The starting design was a 73-residue, three-helix minibinder against the phage portal protein of Lactobacillus gallinarum, or possibly one domain of it. All structures were models, and the binding effects were predicted by scoring those modelled interfaces, not measured.

Target: MAEDISAFLKKNVEDVIKVKEVNIKRFNKPFKIKSLTEDEVTNLRKIATVKTVNRRTGQTTTSTDDDRFSSLIVAKSVVYPDLDNAELQTDYGTPGDPEKLLGKMLRPGEYNKLAEAVMEASDLGESTDDLVEKTKN

Starting design: SDDDDERARRLIERLVERVKRFIERHGEFMSEEEFESKLRVLVALLGLFLPKKKDREIFRRKVAEVLEEFERQ

Predicted structure:
């Protein structure tokens, strides 16, 4: 017999999506990133997928462009600033391209800082207890 | 250069260990669907720390080998 189903109602559970602020010194306001839902991840993988047809056999193969997939993940995770903002895109010379916009806004180390935050928001970060055990030597 | 290649190899090894820890901590405690999804995101994001495409491909191949080993258990 279920004890109390109310514990699983959305109003009584912490949001599935986590939001984190990421301070990058060159900007006066922090970036905000969110975790991605399973549906969002699936959709981004489809966007990054290429179909190739063998002209001799008619066979199709599909492969994911993993580098594109990673850039799509980071760009989709950014909720502030709005990477779809037309003024921002125009300012960086990347109309209609939030992936390129993000890449032009950030230095590689700053980009990696966002990637780390996305990992943490997605519960992919390492626990402090594991780090303490690892560094005990 | 040879120094750059050795640094990349060491970083790849650390990133692969990070993936192994994820598998060990979560492989038995998630649905297969949730595990695959989170693993794909983790591997994609860890690859961003490797600026050369050849190193990202090596990393992803090593991850595939780790998964095959895990499945044999």
């Amino acid at each position: 017999m279920a004890e109390d189903i109310s514990a699983f109602l959305k109003k009584n559970v912490e949001d599935v999506i986590k939001v984190k602020e990421v301070n990058i010194k060159r900007f006066n306001k922090p970036f905000k990133i969110k975790s991605l839902t399973e549906d969002e991840v699936t959709n981004l993988r489809k966007i990054a997928t290429v179909k190739t047809v063998n002209r001799r056999t008619g066979q199709t193969t599909t492969s994911t462009d993993d580098d594109r997939f990673s850039s799509l993940i980071v760009a989709k995770s950014v909720v502030y600033p709005d990477l779809d903002n037309a003024e921002l895109q125009t300012d960086y010379g990347t109309p209609g391209d939030p992936e390129k916009l993000l890449g032009k806004m950030l230095r590689p180390g700053e980009y990696n800082k966002l990637a780390e935050a996305v990992m943490e928001a997605s519960d992919l970060g390492e626990s402090t207890d594991d780090l303490v055990e690892k560094t005990k030597n | 250069s040879d120094d750059d290649d050795e640094r990349a190899r060491r970083l790849i090894e650390r990133l692969v260990e990070r993936v192994k820890r994820f598998i060990e901590r979560h492989g038995e405690f998630m649905s297969e669907e949730e595990f695959e999804s989170k693993l794909r995101v983790l591997v994609a994001l860890l690859g961003l720390f490797l600026p050369k495409k050849k190193d990202r491909e090596i990393f992803r191949r090593k991850v595939a080998e780790v998964l095959e080993e895990f499945e044999r258990q």

Binder helix 2 lay across a largely helical face of the target. Its Val41, Ala44, Leu45, Leu46, Leu48 and Phe49 covered a patch that included target Phe69, Ile73, Tyr111 and Met119, while its Arg40 sat near target Arg45. Binder Phe22, Lys38, Val41 and Leu42 gathered around Leu124 in a target loop. Salt bridges flanked this center: Arg18 and Arg21 of helix 1 paired with target Glu126, and Arg56 and Arg60 of helix 3 with the target's Asp66/Asp67 pair. Each variant was compared with the baseline, the best design up to that point.

With p.Val41Pro + p.Leu46Phe, computed binding went down sharply. Binder Val41 had touched target Val41, Ile73 and Leu124; proline kept only the first and picked up Phe69. Binder Phe46 retained target Met119 and added Leu131. Proline lacks a backbone NH and may have distorted helix 2, though its effect was not isolated.

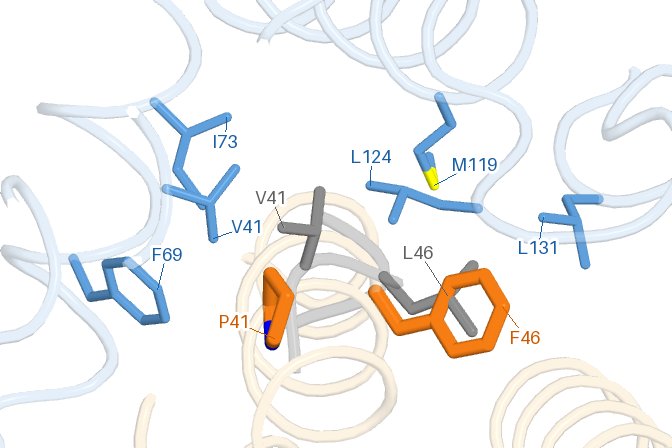
The substitutions p.Val41Pro + p.Leu46Phe near target Val41, Ile73, Met119 and Leu124, with old side chains in gray, new ones in orange and target residues in blue. Here and below, any dashes link polar atoms that lie close in one sampled model; a bond that most other predictions lack is treated as absent in the text.

The variant p.Phe49Leu + p.Arg56Leu was strongly disfavored by the calculation, which could not place it reliably. Binder Phe49 had rested against target Asn112, Glu116 and Met119, and Arg56 had paired with target Asp67. Leucine offered less surface at one site and no charge at the other.

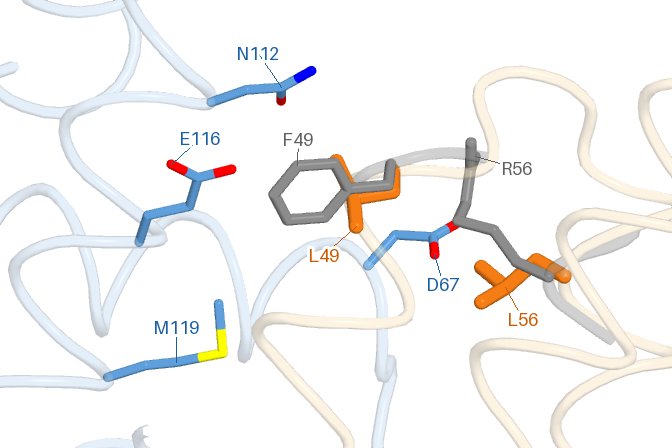
The variant p.Phe49Leu + p.Arg56Leu laid onto the baseline pose, beside target Asp67, Asn112, Glu116 and Met119.

Combining p.Arg18Gln + p.Ala44Asp came out far behind in the prediction, with no dependable binding arrangement. Glutamine could not reproduce binder Arg18's salt bridge to target Glu126. Aspartate put a charge where binder Ala44 had fitted against target Phe69 and Ser70, a plausible cost if it became buried.

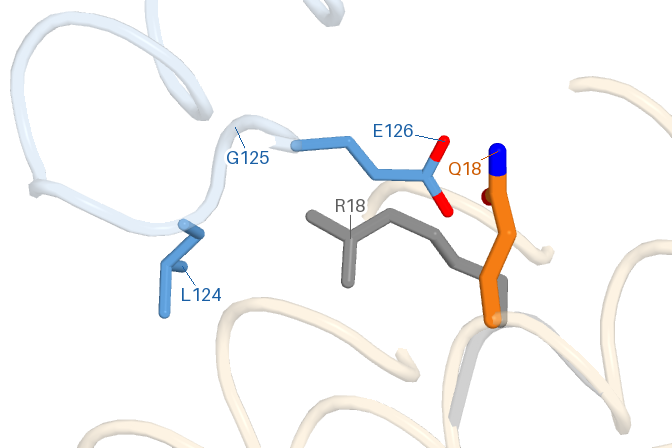
The substitution p.Arg18Gln laid onto the baseline pose, near target Leu124, Gly125 and Glu126.

For p.Arg21Lys + p.Glu34Lys, computed binding was essentially unchanged. Binder Lys21 only grazed target Glu126, and Arg18 also lost its salt bridge there. Binder position 34 gave up a marginal contact with target Glu38. The bridges to Glu126 therefore seemed dispensable in this setting.

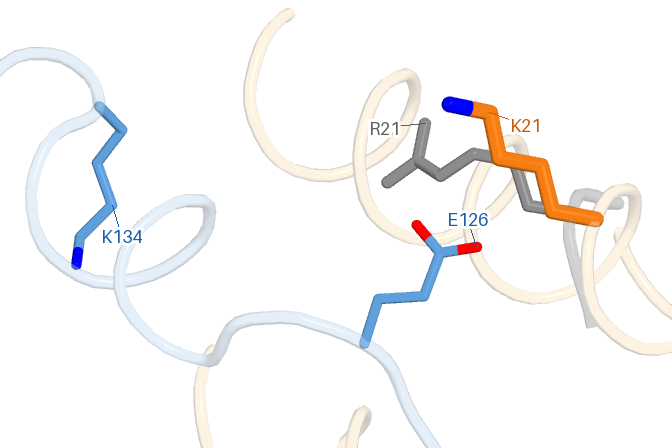
The substitution p.Arg21Lys with target Glu126 and Lys134.

The pair p.Glu33Lys + p.Leu42Val was inferior by the score. Binder position 33 stayed off the interface, and Val42 still met target Leu124. Binder Phe49 lost target Met119, however, and new salt bridges from binder Arg18 and Lys38 did not compensate. The shorter, branched valine may have altered how helix 2 sat.

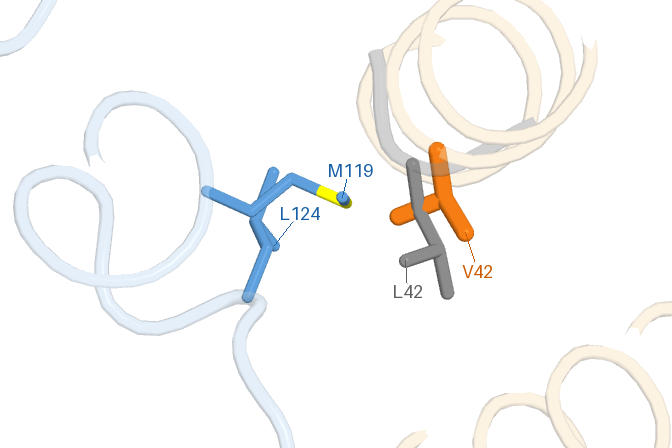
The substitution p.Leu42Val with target Met119 and Leu124.

Computed binding went down with p.Glu33Met + p.Arg56Ile. Binder Met33 remained clear of the target. Ile56 could not form arginine's salt bridge and scarcely reached target Asp67, which binder Arg60 also stopped pairing with. Leaving that carboxylate without its partners was a likely cost.

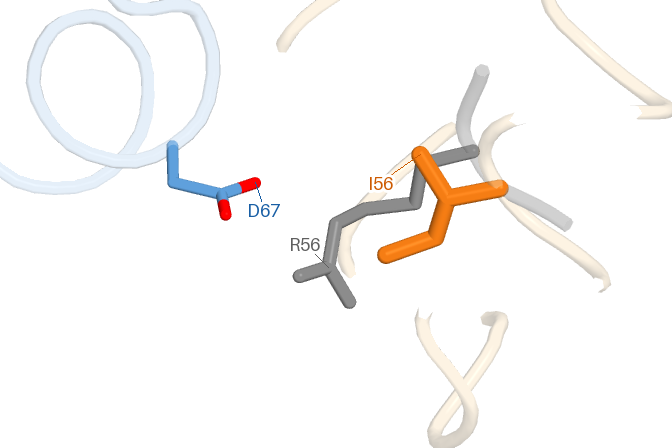
The substitution p.Arg56Ile beside target Asp67.

The variant p.Phe22Leu + p.Arg25Glu came out about level in the prediction. Binder Leu22 preserved the contact with target Leu124, suggesting that a ring was unnecessary there. Binder Glu25 lost arginine's faint contact with target Glu126, and Arg21 lost its salt bridge, while the backbone of helix 2 gained hydrogen bonds to target Glu38 and Ser70.

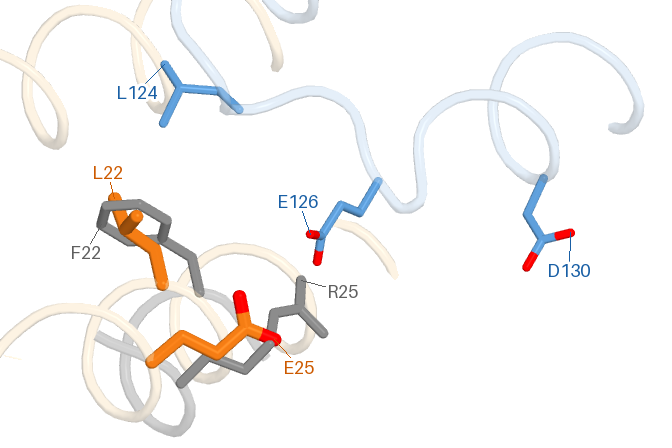
The substitutions p.Phe22Leu + p.Arg25Glu near target Leu124, Glu126 and Asp130.

The calculation heavily disfavored p.Leu48Met + p.Phe49Trp and gave it no trustworthy pose. Binder Leu48 had nestled against target Ser70 and Tyr111, next to Phe49. Both replacements were hydrophobic, so shape was the likelier problem, whether methionine's longer, flexible chain or tryptophan's larger ring system.

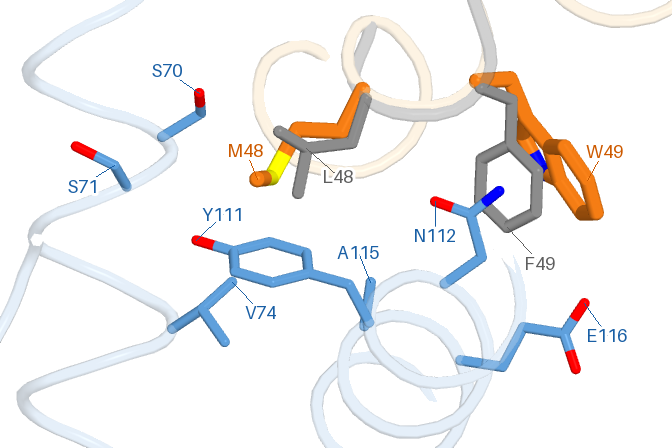
The variant p.Leu48Met + p.Phe49Trp laid onto the baseline pose, near target Ser70, Tyr111, Asn112 and Glu116.

With p.Glu6Ala + p.Phe49Asn, the design was far inferior by the score, and its placement was uncertain. Binder Glu6 had made no lasting contact with the target. Suspicion thus fell mainly on binder position 49, where a small polar amide replaced the ring that had covered target Met119.

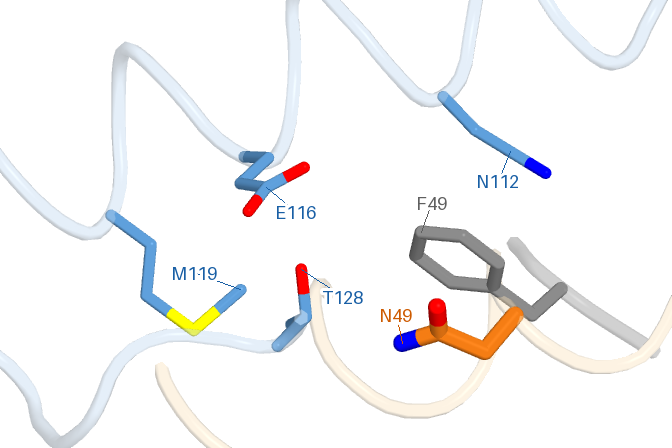
The substitution p.Phe49Asn with target Asn112, Glu116 and Met119.

The variant p.Glu33Ile + p.Lys38Ile came out behind in the prediction. Binder position 33 again made no sustained contact. Ile38 only brushed target Leu124, where lysine's long aliphatic stem had rested, and binder Val41 lost Leu124 too. Reach may have mattered more than hydrophobicity here.

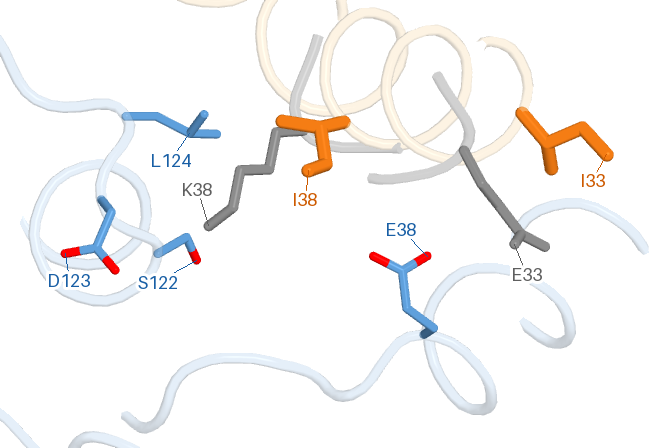
The substitutions p.Glu33Ile + p.Lys38Ile with target Glu38, Asp123 and Leu124.

Computed binding went down steeply for p.Arg25Asn + p.Arg60Tyr. Binder Tyr60 still touched target Asp66 and hydrogen-bonded to Asp67, but the salt bridges to both were gone. Binder Asn25 was out of contact, and Arg18 lost its bonds to the target loop. Since position 25 had already lost its arginine in a neutral variant, position 60 was the likelier cause.

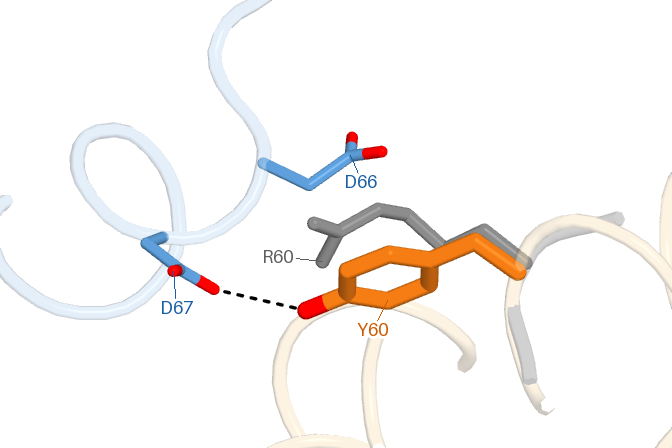
The substitution p.Arg60Tyr beside target Asp66 and Asp67.

The calculation strongly disfavored p.Phe49Leu + p.Arg60Glu, and the binder adopted a different pose. Its Leu49 moved from phenylalanine's site to target Thr64, Asp66 and Phe69, while Glu60 met target Ser127 and Leu131. In the original arrangement, glutamate would have faced two aspartates, so repulsion may have contributed to the move.

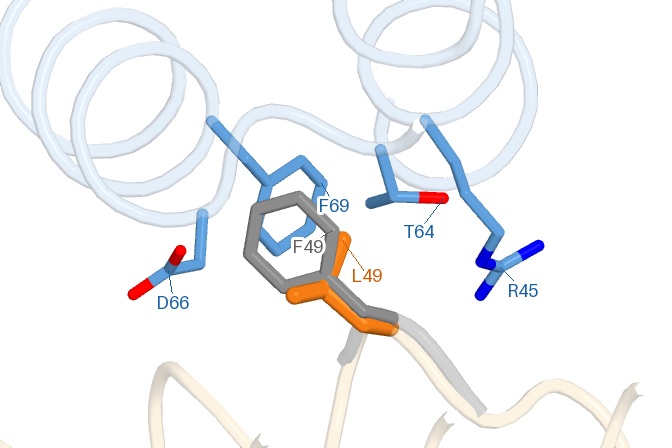
The substitution p.Phe49Leu with the old binder laid onto the new pose, near target Thr64, Asp66 and Phe69.

The variant p.Arg21His + p.Arg60His was inferior by the score. Binder His21 no longer reached target Glu126, and His60 touched target Asp66 without a salt bridge to either aspartate. Histidine is shorter than arginine and mostly neutral, which probably suited these acidic sites poorly.

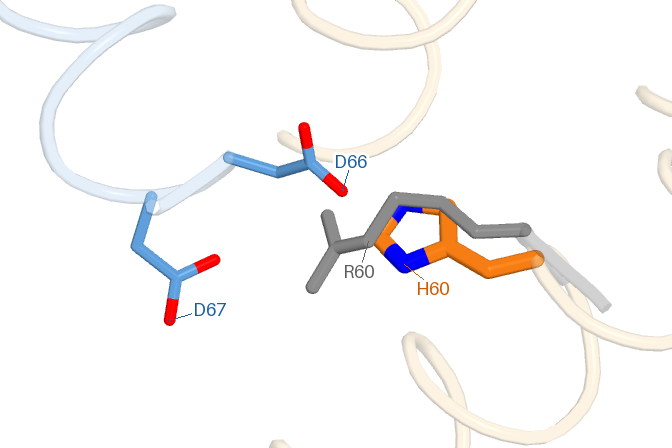
The substitution p.Arg60His beside target Asp66 and Asp67.

With p.Val41Leu + p.Leu42Phe, the design came out far behind in the prediction. Both binder positions kept their partners, including target Leu124, while Arg18 and Arg21 lost their salt bridges to target Glu126. Extra bulk may have displaced the loop, but the contacts did not explain so large a drop.

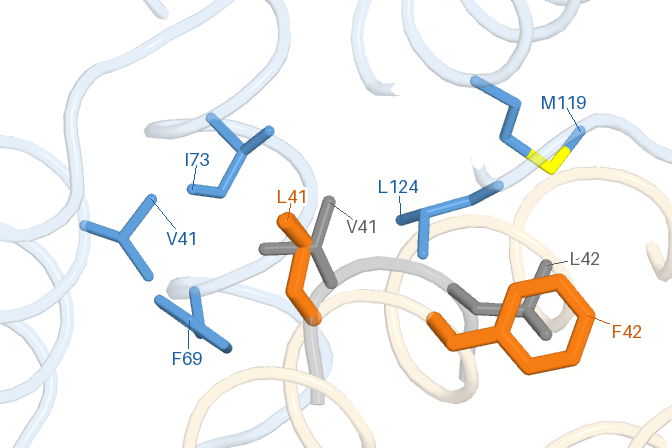
The substitutions p.Val41Leu + p.Leu42Phe near target Val41, Ile73 and Leu124.

For p.Arg21Lys + p.Lys38His, computed binding went down. Binder His38 kept target Leu124 and added a hydrogen bond to target Glu38, while Lys21 and Arg18 lost touch with target Glu126. Because p.Arg21Lys had appeared in a neutral variant, histidine was the likelier cause, though its own contacts did not show why.

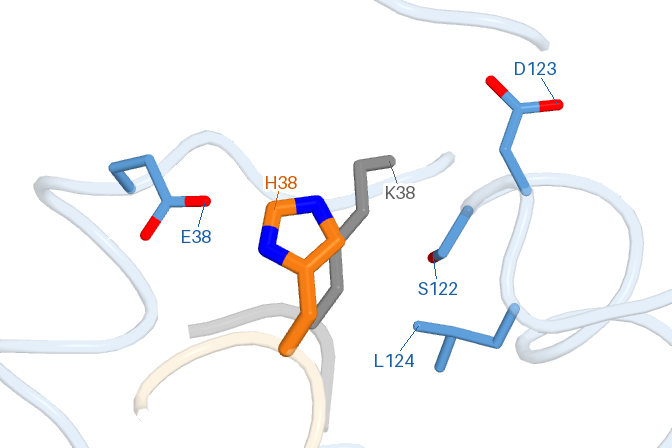
The substitution p.Lys38His with target Glu38, Asp123 and Leu124.

The variant p.Arg40Met + p.Leu48Ile was favored by the calculation and became the baseline. Binder Met40 still lay against target Arg45, but without arginine's like charge. Binder Ile48 kept target Ser70 and Tyr111 and added Ala115. Relieved repulsion, a closer hydrophobic fit, or both could have accounted for the gain.

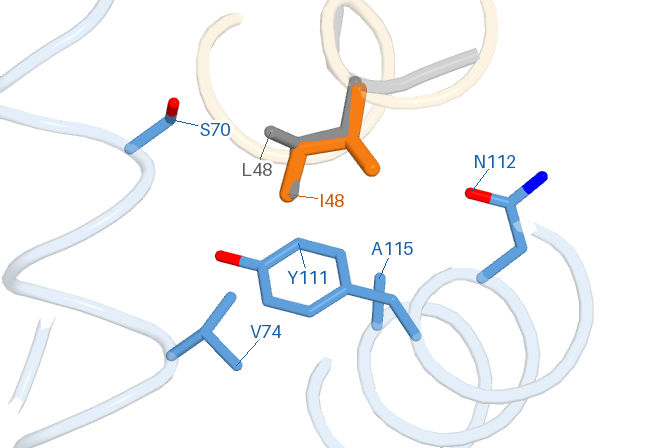
The substitution p.Leu48Ile with target Ser70, Tyr111 and Ala115.

On this baseline, p.His26Asn + p.Phe49Ser was inferior by the score. Binder position 26 was away from the interface before and after. Ser49 lost target Glu116 and Met119 and only skimmed Asn112. Binder Leu45 and Ile48 gained contacts nearby, apparently too little to replace the ring.

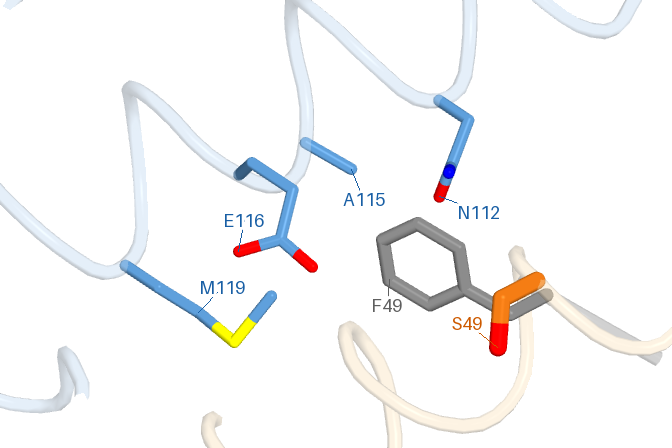
The substitution p.Phe49Ser near target Asn112, Glu116 and Met119.

Computed binding went down sharply with p.Phe49Asp + p.Lys53Arg, and no reliable pose emerged. Binder Lys53 had been only loosely near target Asp67, and arginine kept its charge. Aspartate at binder position 49 was the more probable culprit, removing the ring and bringing a negative charge toward target Glu116.

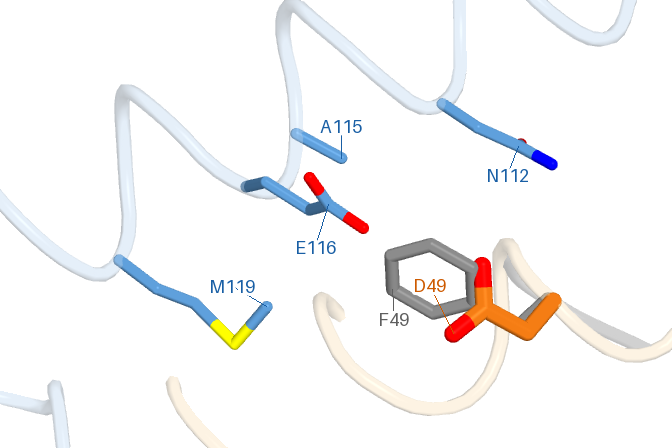
The substitution p.Phe49Asp laid onto the baseline pose, near target Asn112, Glu116 and Met119.

The variant p.Glu36Ala + p.Met40Gln came out ahead in the prediction and was carried forward. Binder position 36 had no lasting target contact either way. Gln40 kept methionine's contact with target Arg45, added hydrogen bonds to Arg45 and Thr64, and touched Phe69. Binder Ser37 also gained hydrogen bonds to target Glu38 and Arg45, although binder Ala44 lost target Phe69 and Leu45 lost target Val118. A neutral amide plausibly suited this polar edge, but its contribution was not separated from the alanine's.

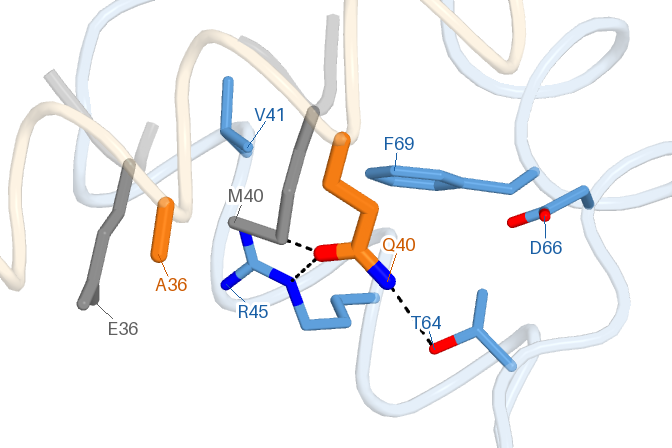
The substitutions p.Glu36Ala + p.Met40Gln near target Arg45, Thr64 and Phe69.

That variant was the best design overall. It differed from the start by p.Glu36Ala + p.Arg40Gln + p.Leu48Ile, was superior to it by the score, and had a confidently predicted interface.

Final design: SDDDDERARRLIERLVERVKRFIERHGEFMSEEEFASKLQVLVALLGIFLPKKKDREIFRRKVAEVLEEFERQ

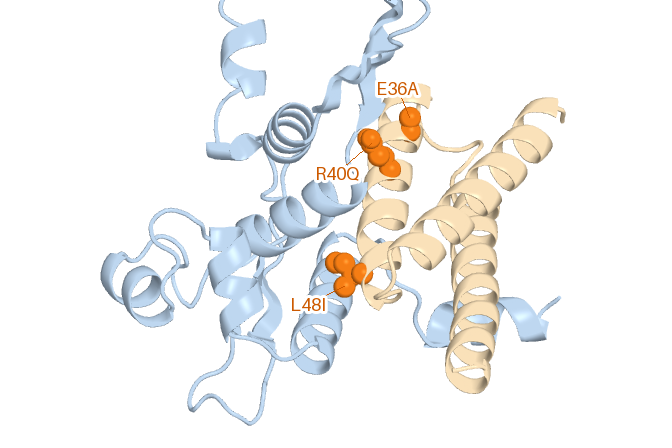
The final complex, with the target in pale blue, the binder in pale orange and the side chains that differ from the start as orange spheres.

For this target, the predictions favored a closely fitted hydrophobic face on binder helix 2: Val41 and Ala44 near target Ile73 and Ser70, Leu45 and Leu46 against target Met119, Ile48 beside target Tyr111, and Phe49 across target Asn112, Glu116 and Met119. Every variant that replaced Phe49 was disfavored, whether the replacement was smaller, larger, polar or charged. Around target Leu124, the calculation preferred binder Leu42 and the original Lys38, and accepted phenylalanine or leucine at position 22.

At the edges, the predictions favored arginines at binder positions 56 and 60 facing target Asp66 and Asp67, and a neutral hydrogen-bonding residue such as glutamine at position 40 facing target Arg45. The salt bridges from helix 1 to target Glu126 appeared more negotiable. Because substitutions were always tested in pairs, these preferences remained inferences. The features to avoid, as modelled, were proline or added bulk in the middle of helix 2, acidic residues at binder positions 44, 49 and 60, and a positive charge beside target Arg45.